# Nanobody substitutions against a YlbF family regulator

The target is a YlbF family regulator from Clostridia.

Target sequence: MNYDALRALEQSLRDSREVLEYKRLKELVEENETTRALIKEHKRLQMLVQMSSMAGQRVPEEEMQRFQQISSLLYAGTDTSRYLVAEMRLQQVMADIYNAINQASGLSLELPGLS

Starting nanobody, numbered sequentially rather than by an antibody scheme: QVQLQESGGGLVQAGGSLRLSCAASGNTFFINNNGWYRQAPGKEREFVAGIYLVLTSYADSVKGRFTISRDNAKNTVYLQMNSLKPEDTAVYYCAAKDMATLKTYWGQGTQVTVSS

In silico complex, binder last:
Amino acid sequence: MNYDALRALEQSLRDSREVLEYKRLKELVEENETTRALIKEHKRLQMLVQMSSMAGQRVPEEEMQRFQQISSLLYAGTDTSRYLVAEMRLQQVMADIYNAINQASGLSLELPGLS
Amino acid sequence: QVQLQESGGGLVQAGGSLRLSCAASGNTFFINNNGWYRQAPGKEREFVAGIYLVLTSYADSVKGRFTISRDNAKNTVYLQMNSLKPEDTAVYYCAAKDMATLKTYWGQGTQVTVSS
């Protein structure tokens, strides 16, 4: 295994616009305690919606309405909307890296529980 | 708005393979939760496979035979269908969820017919 290539990837990621912007925006938006709490709840609800969709299940209407309300608040703010966009962009970059490694190795990961 | 276009459906003999594609266009930045559903005549639409970032999920009836994947550069989601059975005959729909608005987009569907 050539670890020079791994170190090059790590450095590229550390210096990337995606990581630098995400870290900057995270620090900025988390200065406010109320905003930090809203982001935390937004992430919980986002994961609930994502996992339910992947299982072909419906999200309870109460949870969906709450997610929609918090999303509207966060996307209305300049810094909070930029933070959410930066986070999603970084998640996409990480998914690209992981998928490339899996294709090269032939490994794949699935959700736990084979049914 | 987001538009989804399926392709790759058709007629295939049992045991054969098909690869479905779902190309997304429009405001696709928030489209990172994708799925395939199918509907046979007289039956309700059922979940087949889903993908979110690196995570995948499958219905029990297709596990081990079908593989979902995504090419982010092409904004395209794939369903590789191997070891096809007559029971897999259905119209296959791709779906995408916009995680900013929670709106779900659907393609028009592509017919898959597996002959015995």

All structures and binding effects here are computed predictions that only experiments could confirm.

## 1. Mutant S57L

The S57L mutant's engagement with the target is predicted to fade relative to the starting design.

Ser57, in the binder's CDR2 loop, rests against target Met54 and hydrogen bonds to its backbone. Leucine is bulkier and has no hydroxyl, and the mutant cannot be placed reliably on the target. Losing that bond is a plausible cause. The starting design remains the template, meaning the best design so far, on which the next mutant is built.

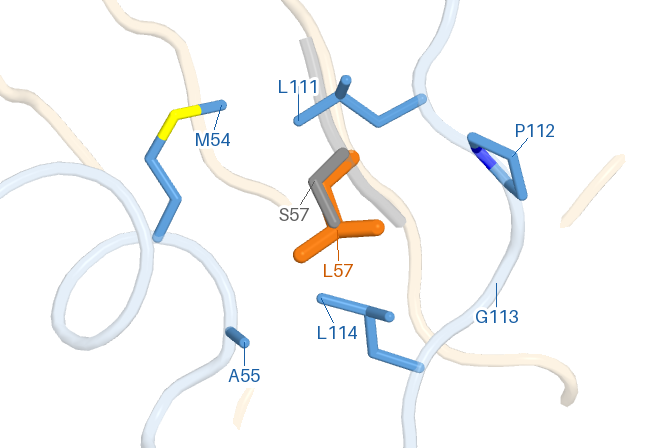
S57L near target Met54 and Leu111, with the old side chain in gray, the new one in orange and target residues in blue. Only one of the repeated predictions is pictured each time, with dashes for its possible hydrogen bonds; the text goes by what most predictions agree on, which may be fewer bonds.

## 2. Mutant Y52S, L102P

Together, Y52S and L102P are likely beneficial for binding, relative to the template.

In CDR2, Tyr52 lies against target Gln50 and Met54, while the smaller serine keeps only Met54. In CDR3, Leu102 touches target Met64 and Phe67, and proline shifts this to Phe67 and Gln68. Binder Met99 also gains target Gln46, while binder Asn33 loses a hydrogen bond to target Gln50. Proline may help by stiffening the loop, but the two effects cannot be separated. Both substitutions enter the template.

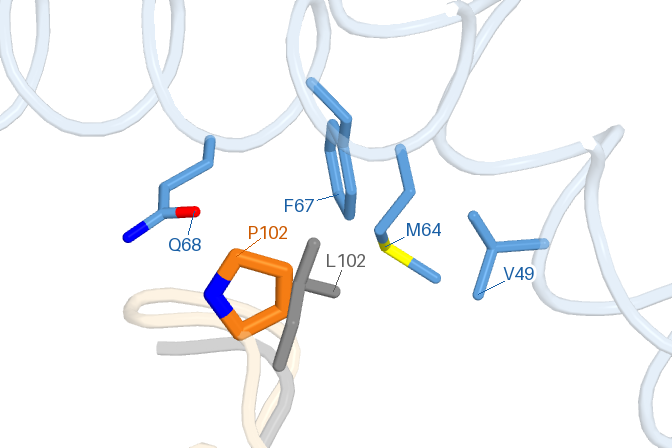
L102P beside target Met64, Phe67 and Gln68.

## 3. Mutant V54E, A100E

For V54E with A100E, the predicted consequence for complex formation is a large loss.

In the template, CDR2 Val54 sits against target Ala95 and Tyr98, and CDR3 Ala100 against target Tyr75. The mutant has no dependable binding geometry. Burying a carboxylate on a largely nonpolar surface is costly, which could explain harm at either site. Neither substitution is kept.

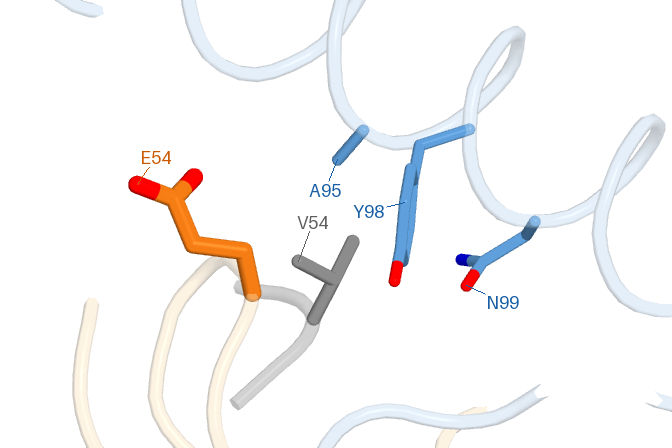
V54E overlaid on the template's pose, near target Ala95, Tyr98 and Asn99.

## 4. Mutant S57L, M99Y

With S57L and M99Y, the modelled complex seems far more loosely bound than the template.

S57L again removes the hydroxyl that bonds to the backbone of target Met54. In CDR3, Met99 fits among target Gln46, Val49 and Phe67, where a rigid tyrosine may not follow methionine's flexible path. No convincing arrangement emerges. Since S57L is already unfavorable in mutant 1, tyrosine's share is uncertain. The template stands.

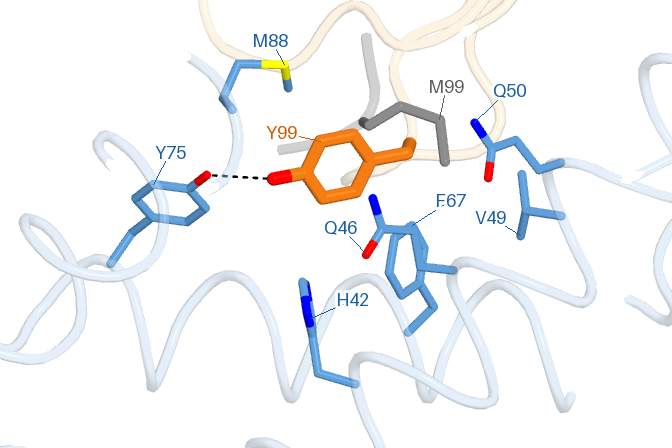
M99Y among target Gln46, Val49, Phe67 and Met88.

## 5. Mutant N33L, A100F

Judged against the template, the predicted hold of the N33L, A100F mutant is far looser.

Asn33, in CDR1, contacts target Gln50, and binder Ala100 contacts target Tyr75. Both substitutions add hydrophobic surface, yet the model finds no trustworthy placement. Such surface helps only where it fits, and this pair does not reveal which side chain is responsible. The template is unchanged.

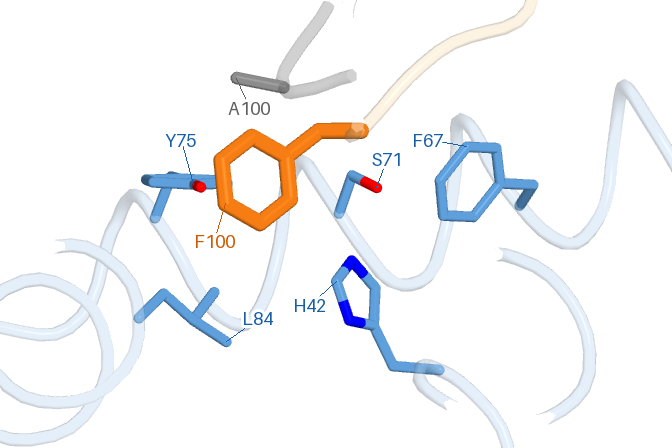
A100F overlaid on the template's pose, near target Phe67, Ser71 and Tyr75.

## 6. Mutant T104Y

The computed affinity with T104Y trails that of the template by a wide margin.

Thr104, in CDR3, makes no consistent contact with the target, and the tyrosine mutant's position on the target is uncertain. With no evident interaction to lose, the contacts do not explain this result. The template keeps threonine.

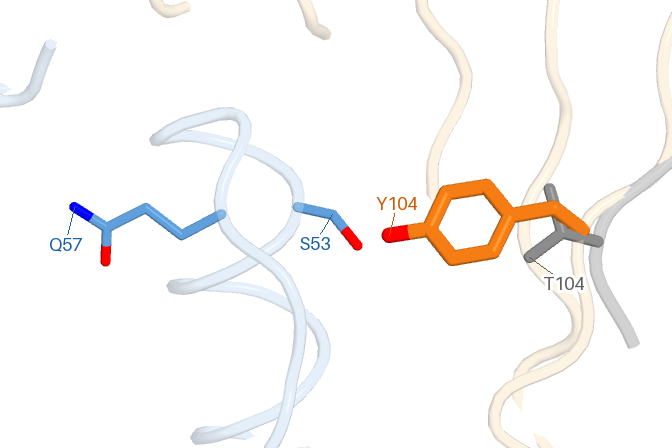
T104Y overlaid on the template's pose, near target Ser53 and Gln57.

## 7. Mutant V54I

The V54I mutant's engagement with the target is expected to remain about steady.

Isoleucine covers target Ala95 and Tyr98 just as valine does, and binder Ser52 gains a hydrogen bond to target Gln50. This helical patch apparently accepts a slightly larger branched hydrophobe without rewarding it. The template stays as it is.

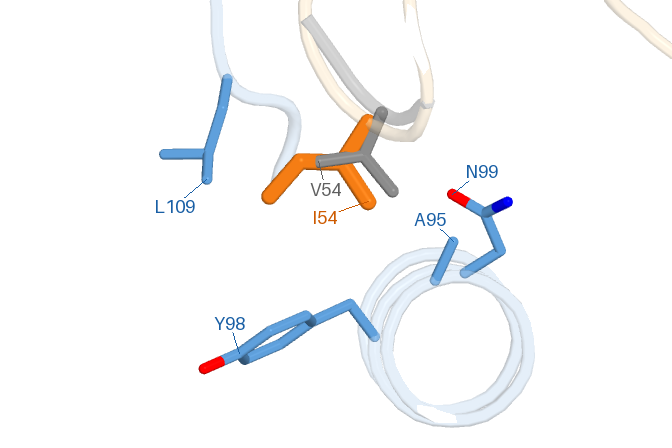
V54I beside target Ala95, Tyr98 and Leu109.

## 8. Mutant M99F

Relative to the template, M99F is predicted to be strongly detrimental to binding.

Binder Met99 contacts target Gln46, Val49 and Phe67, whereas phenylalanine yields no well-defined complex. Both side chains are hydrophobic, so shape is the likelier issue. As with tyrosine in mutant 4, a flat ring may fit poorly where a slender chain can bend. Methionine stays.

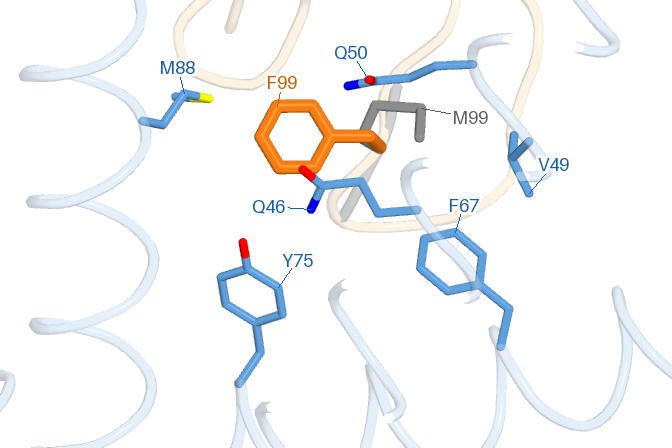
M99F among target Gln46, Val49, Phe67 and Tyr75.

## 9. Mutant A100F

For A100F alone, the computed effect on complex formation is a large loss.

The methyl group of binder Ala100 lies against target Tyr75, and with a ring in its place the binder has no reliable docking position. Space here is probably limited. This substitution could by itself account for mutant 5, which therefore says little about N33L. Alanine is retained.

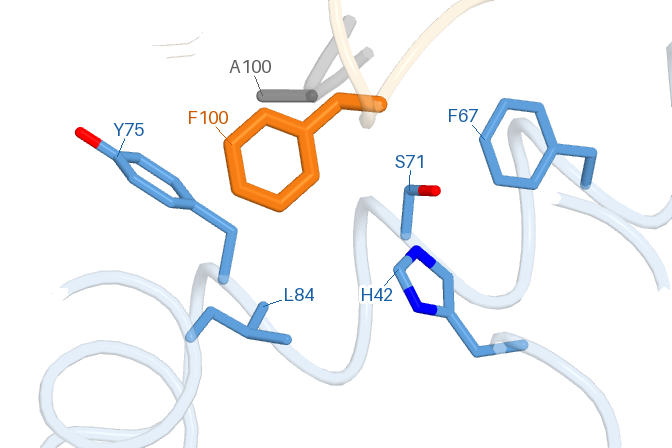
A100F near target His42, Ser71 and Tyr75.

## 10. Mutant N33V, M99F

With N33V and M99F, the predicted complex seems much more loosely bound than the template.

In the template, binder Asn33 meets target Gln50, next to the Gln46 and Val49 surface that binder Met99 covers. The mutant's contacts cannot be assigned with confidence. M99F alone is enough for a large predicted loss, so valine's effect remains unknown. Neither is carried forward.

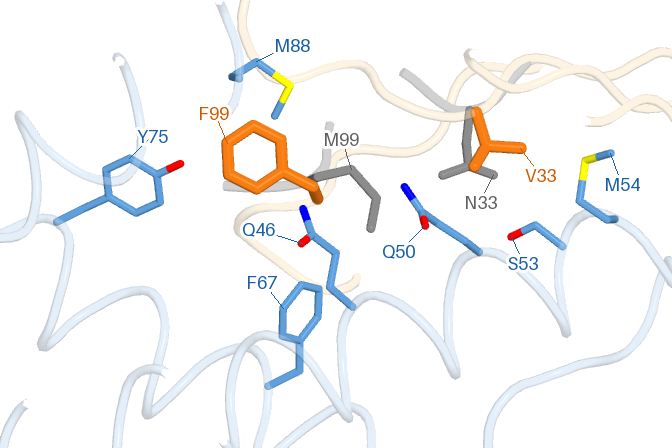
M99F and N33V overlaid on the template's pose, near target Gln46, Gln50 and Phe67.

## 11. Mutant S52R, A100S

Compared with the template, the S52R, A100S mutant is expected to hold the target far more loosely.

Binder Ser52 touches target Met54, and binder Ala100 touches target Tyr75. Arginine brings length and charge to the first site, and serine brings polarity to the second. Either might disturb packing, but no credible bound structure is available to distinguish them. Both are discarded.

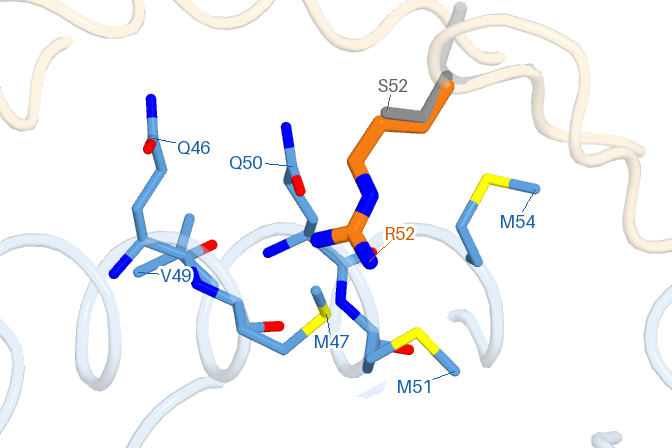
S52R overlaid on the template's pose, near target Gln50, Met51 and Met54.

## 12. Mutant V54I, K97F, T104Y

The predicted affinity conferred by V54I, K97F and T104Y exceeds that of the template.

Binder Ile54 keeps target Ala95 and Tyr98. In CDR3, Lys97 reaches only target Val49, whereas Phe97 spans Val49, Met64 and Phe67, a hydrophobic patch suited to an aromatic ring. Binder Tyr104 makes a new hydrogen bond to target Ser53.

Elsewhere, the backbone of binder Leu53 bonds to target Asn99, and binder Pro102 meets target Ser71. Binder Asn33, Phe47 and Thr56 lose interactions with target Gln50, Met54 and Leu111, respectively.

Alone, V54I is neutral and T104Y very unfavorable, so context evidently matters. Phe97 may seat the loop in a way that accommodates Tyr104, but K97F is not tested alone. All three join the template.

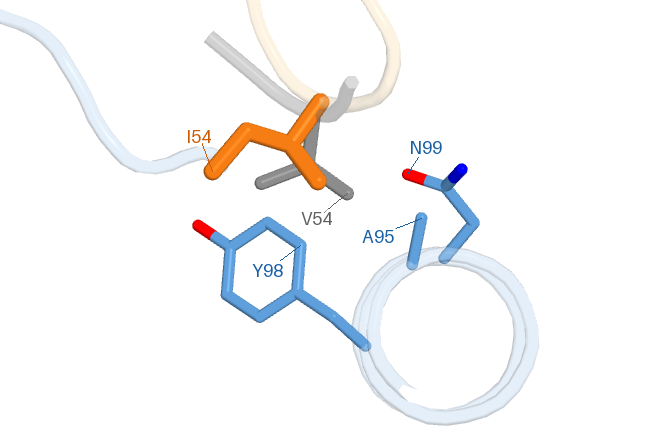
V54I beside target Ala95, Tyr98 and Asn99.

## 13. Mutant A100F, T101L

With A100F and T101L, engagement with the target likely fades relative to the new template.

Binder Phe100 contacts target Tyr75 as alanine does, and CDR3 position 101 only grazes target Gln68 as either threonine or leucine. The added bulk finds no new partner, while binder Leu53 loses its bond to target Asn99 and binder Pro102 leaves target Ser71. This fits crowding at position 100, although T101L may contribute. Neither is kept.

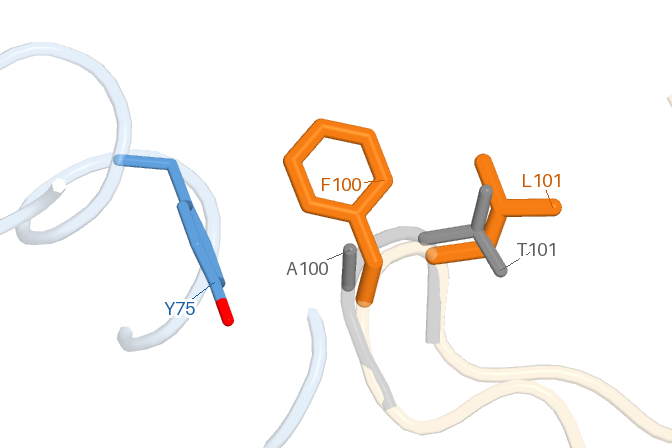
A100F and T101L shown with target Tyr75.

## 14. Mutant F30L

F30L is predicted to be highly detrimental to binding, relative to the template.

Phe30, in CDR1, bridges target Tyr75 and Val85. Leucine keeps Tyr75 but trades Val85 for Met88. Its neighbor on the binder, Phe29, loses target Met88 and a backbone hydrogen bond to target Gln92, and binder Leu53 loses its bond to target Asn99. A new contact between binder Tyr104 and target Met64 does not compensate. The ring seems to position the surrounding loop, and Phe30 stays.

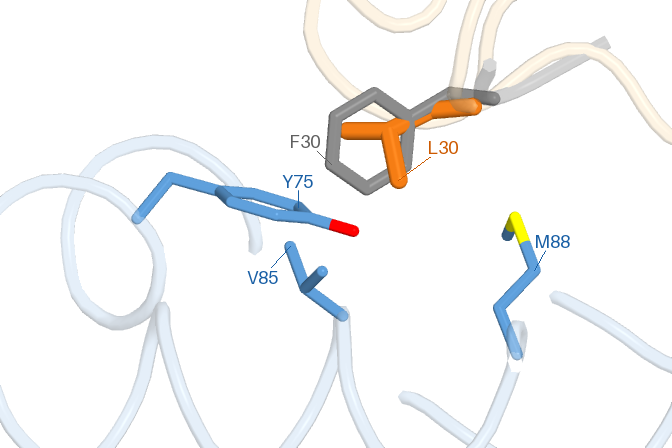
F30L beside target Tyr75, Val85 and Met88.

## 15. Mutant S57G

For S57G, the modelled consequence for complex formation is a loss.

Binder Ser57 bonds to the backbone of target Met54 and lies against Met54 and Leu114. Glycine loses the bond and merely brushes both. Binder Asn32 and Phe47 gain some packing, but the links from binder Leu53 to target Asn99 and binder Pro102 to target Ser71 disappear. A larger and a smaller residue both do worse than serine, suggesting that its hydroxyl matters. Ser57 remains.

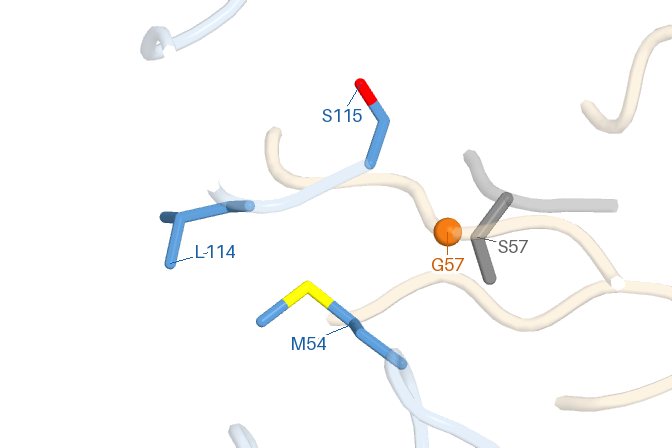
S57G near target Met54, Leu114 and Ser115.

## 16. Mutant F30V

With F30V, the computed complex seems far more loosely bound than the template.

Valine reaches neither target Tyr75 nor Val85 and touches only Met88. Binder Phe29 also comes away from target Val85, Met88 and Arg89, although framework Asn72 gains a hydrogen bond to target Asp96. As with leucine, a smaller aliphatic side chain appears to unsettle both CDR1 anchors. The template keeps Phe30.

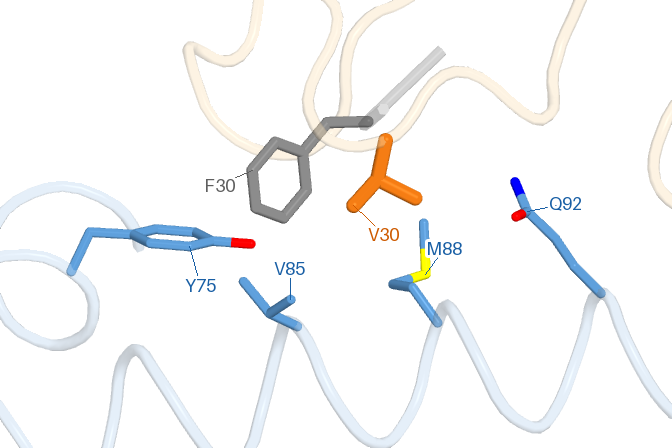
F30V beside target Tyr75, Val85, Met88 and Gln92.

## 17. Mutant N33L

Judged against the template, the N33L mutant's predicted hold on the target is firmer.

In this template, binder Asn33 only skims target Gln50 and Ser53. Leucine settles against Val49, Gln50, Ser53 and Met54 on that helix, plausibly replacing an underused amide with useful nonpolar packing. Binder Thr56 regains its backbone bond with target Leu111, which binder Ser57 now also touches. The backbone of binder Ala100 bonds to target Ser71, while binder Met99 loses target Phe67.

Mutant 5 pairs this substitution with A100F on an earlier template, which shows how a losing combination can contain a useful change. N33L is carried forward.

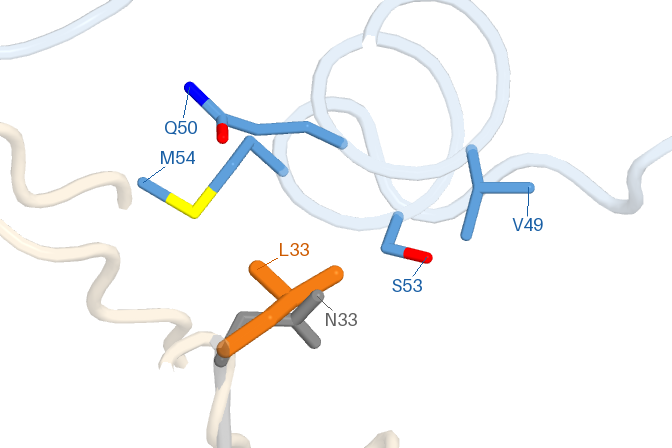
N33L beside target Val49, Gln50, Ser53 and Met54.

## The resulting design and what the target asks for

The best design is mutant 17, carrying N33L, Y52S, V54I, K97F, L102P and T104Y. It is predicted to bind far better than the starting nanobody, with a confidently modelled interface.

Final sequence: QVQLQESGGGLVQAGGSLRLSCAASGNTFFINLNGWYRQAPGKEREFVAGISLILTSYADSVKGRFTISRDNAKNTVYLQMNSLKPEDTAVYYCAAFDMATPKYYWGQGTQVTVSS

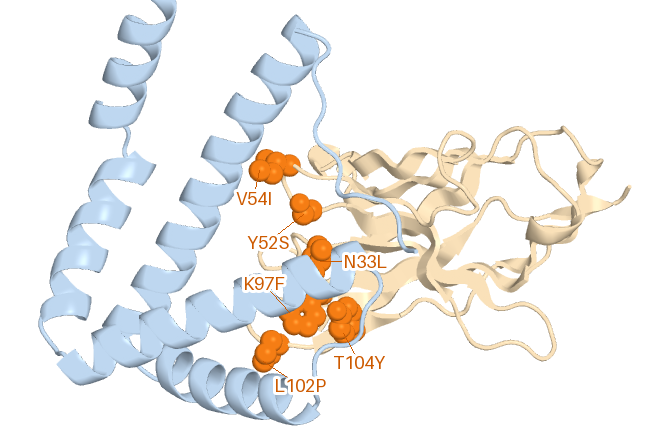
The whole final complex, with the target in pale blue, the binder in pale orange and side chains that differ from the start as orange spheres.

The predictions favor well-fitted hydrophobic side chains against the target's helices. In CDR1, Phe29 and Phe30 cover target Tyr75, Val85, Met88 and Arg89, and Leu33 covers the helical face from target Val49 to Met54. In CDR2, valine or isoleucine at 54 suits target Ala95 and Tyr98. In CDR3, flexible Met99 meets target Gln46 and Met88, and small Ala100 fits against target Tyr75.

Among polar contacts, they favor binder Ser57 bonding to the backbone of target Met54, alongside backbone bonds from binder Thr56 and Tyr58 to target Leu111 and Leu114. Other binder residues are supported only in combination: Ser52 with Pro102, and Phe97, on target Val49, Met64 and Phe67, with Tyr104, bonded to target Ser53.

On the binder, the predictions disfavor smaller aliphatic residues at 30, loss of the hydroxyl at 57, aromatic rings at 99 or 100, and Tyr104 introduced alone. Charged residues at 52, 54 and 100 also look risky, although that evidence comes only from paired substitutions.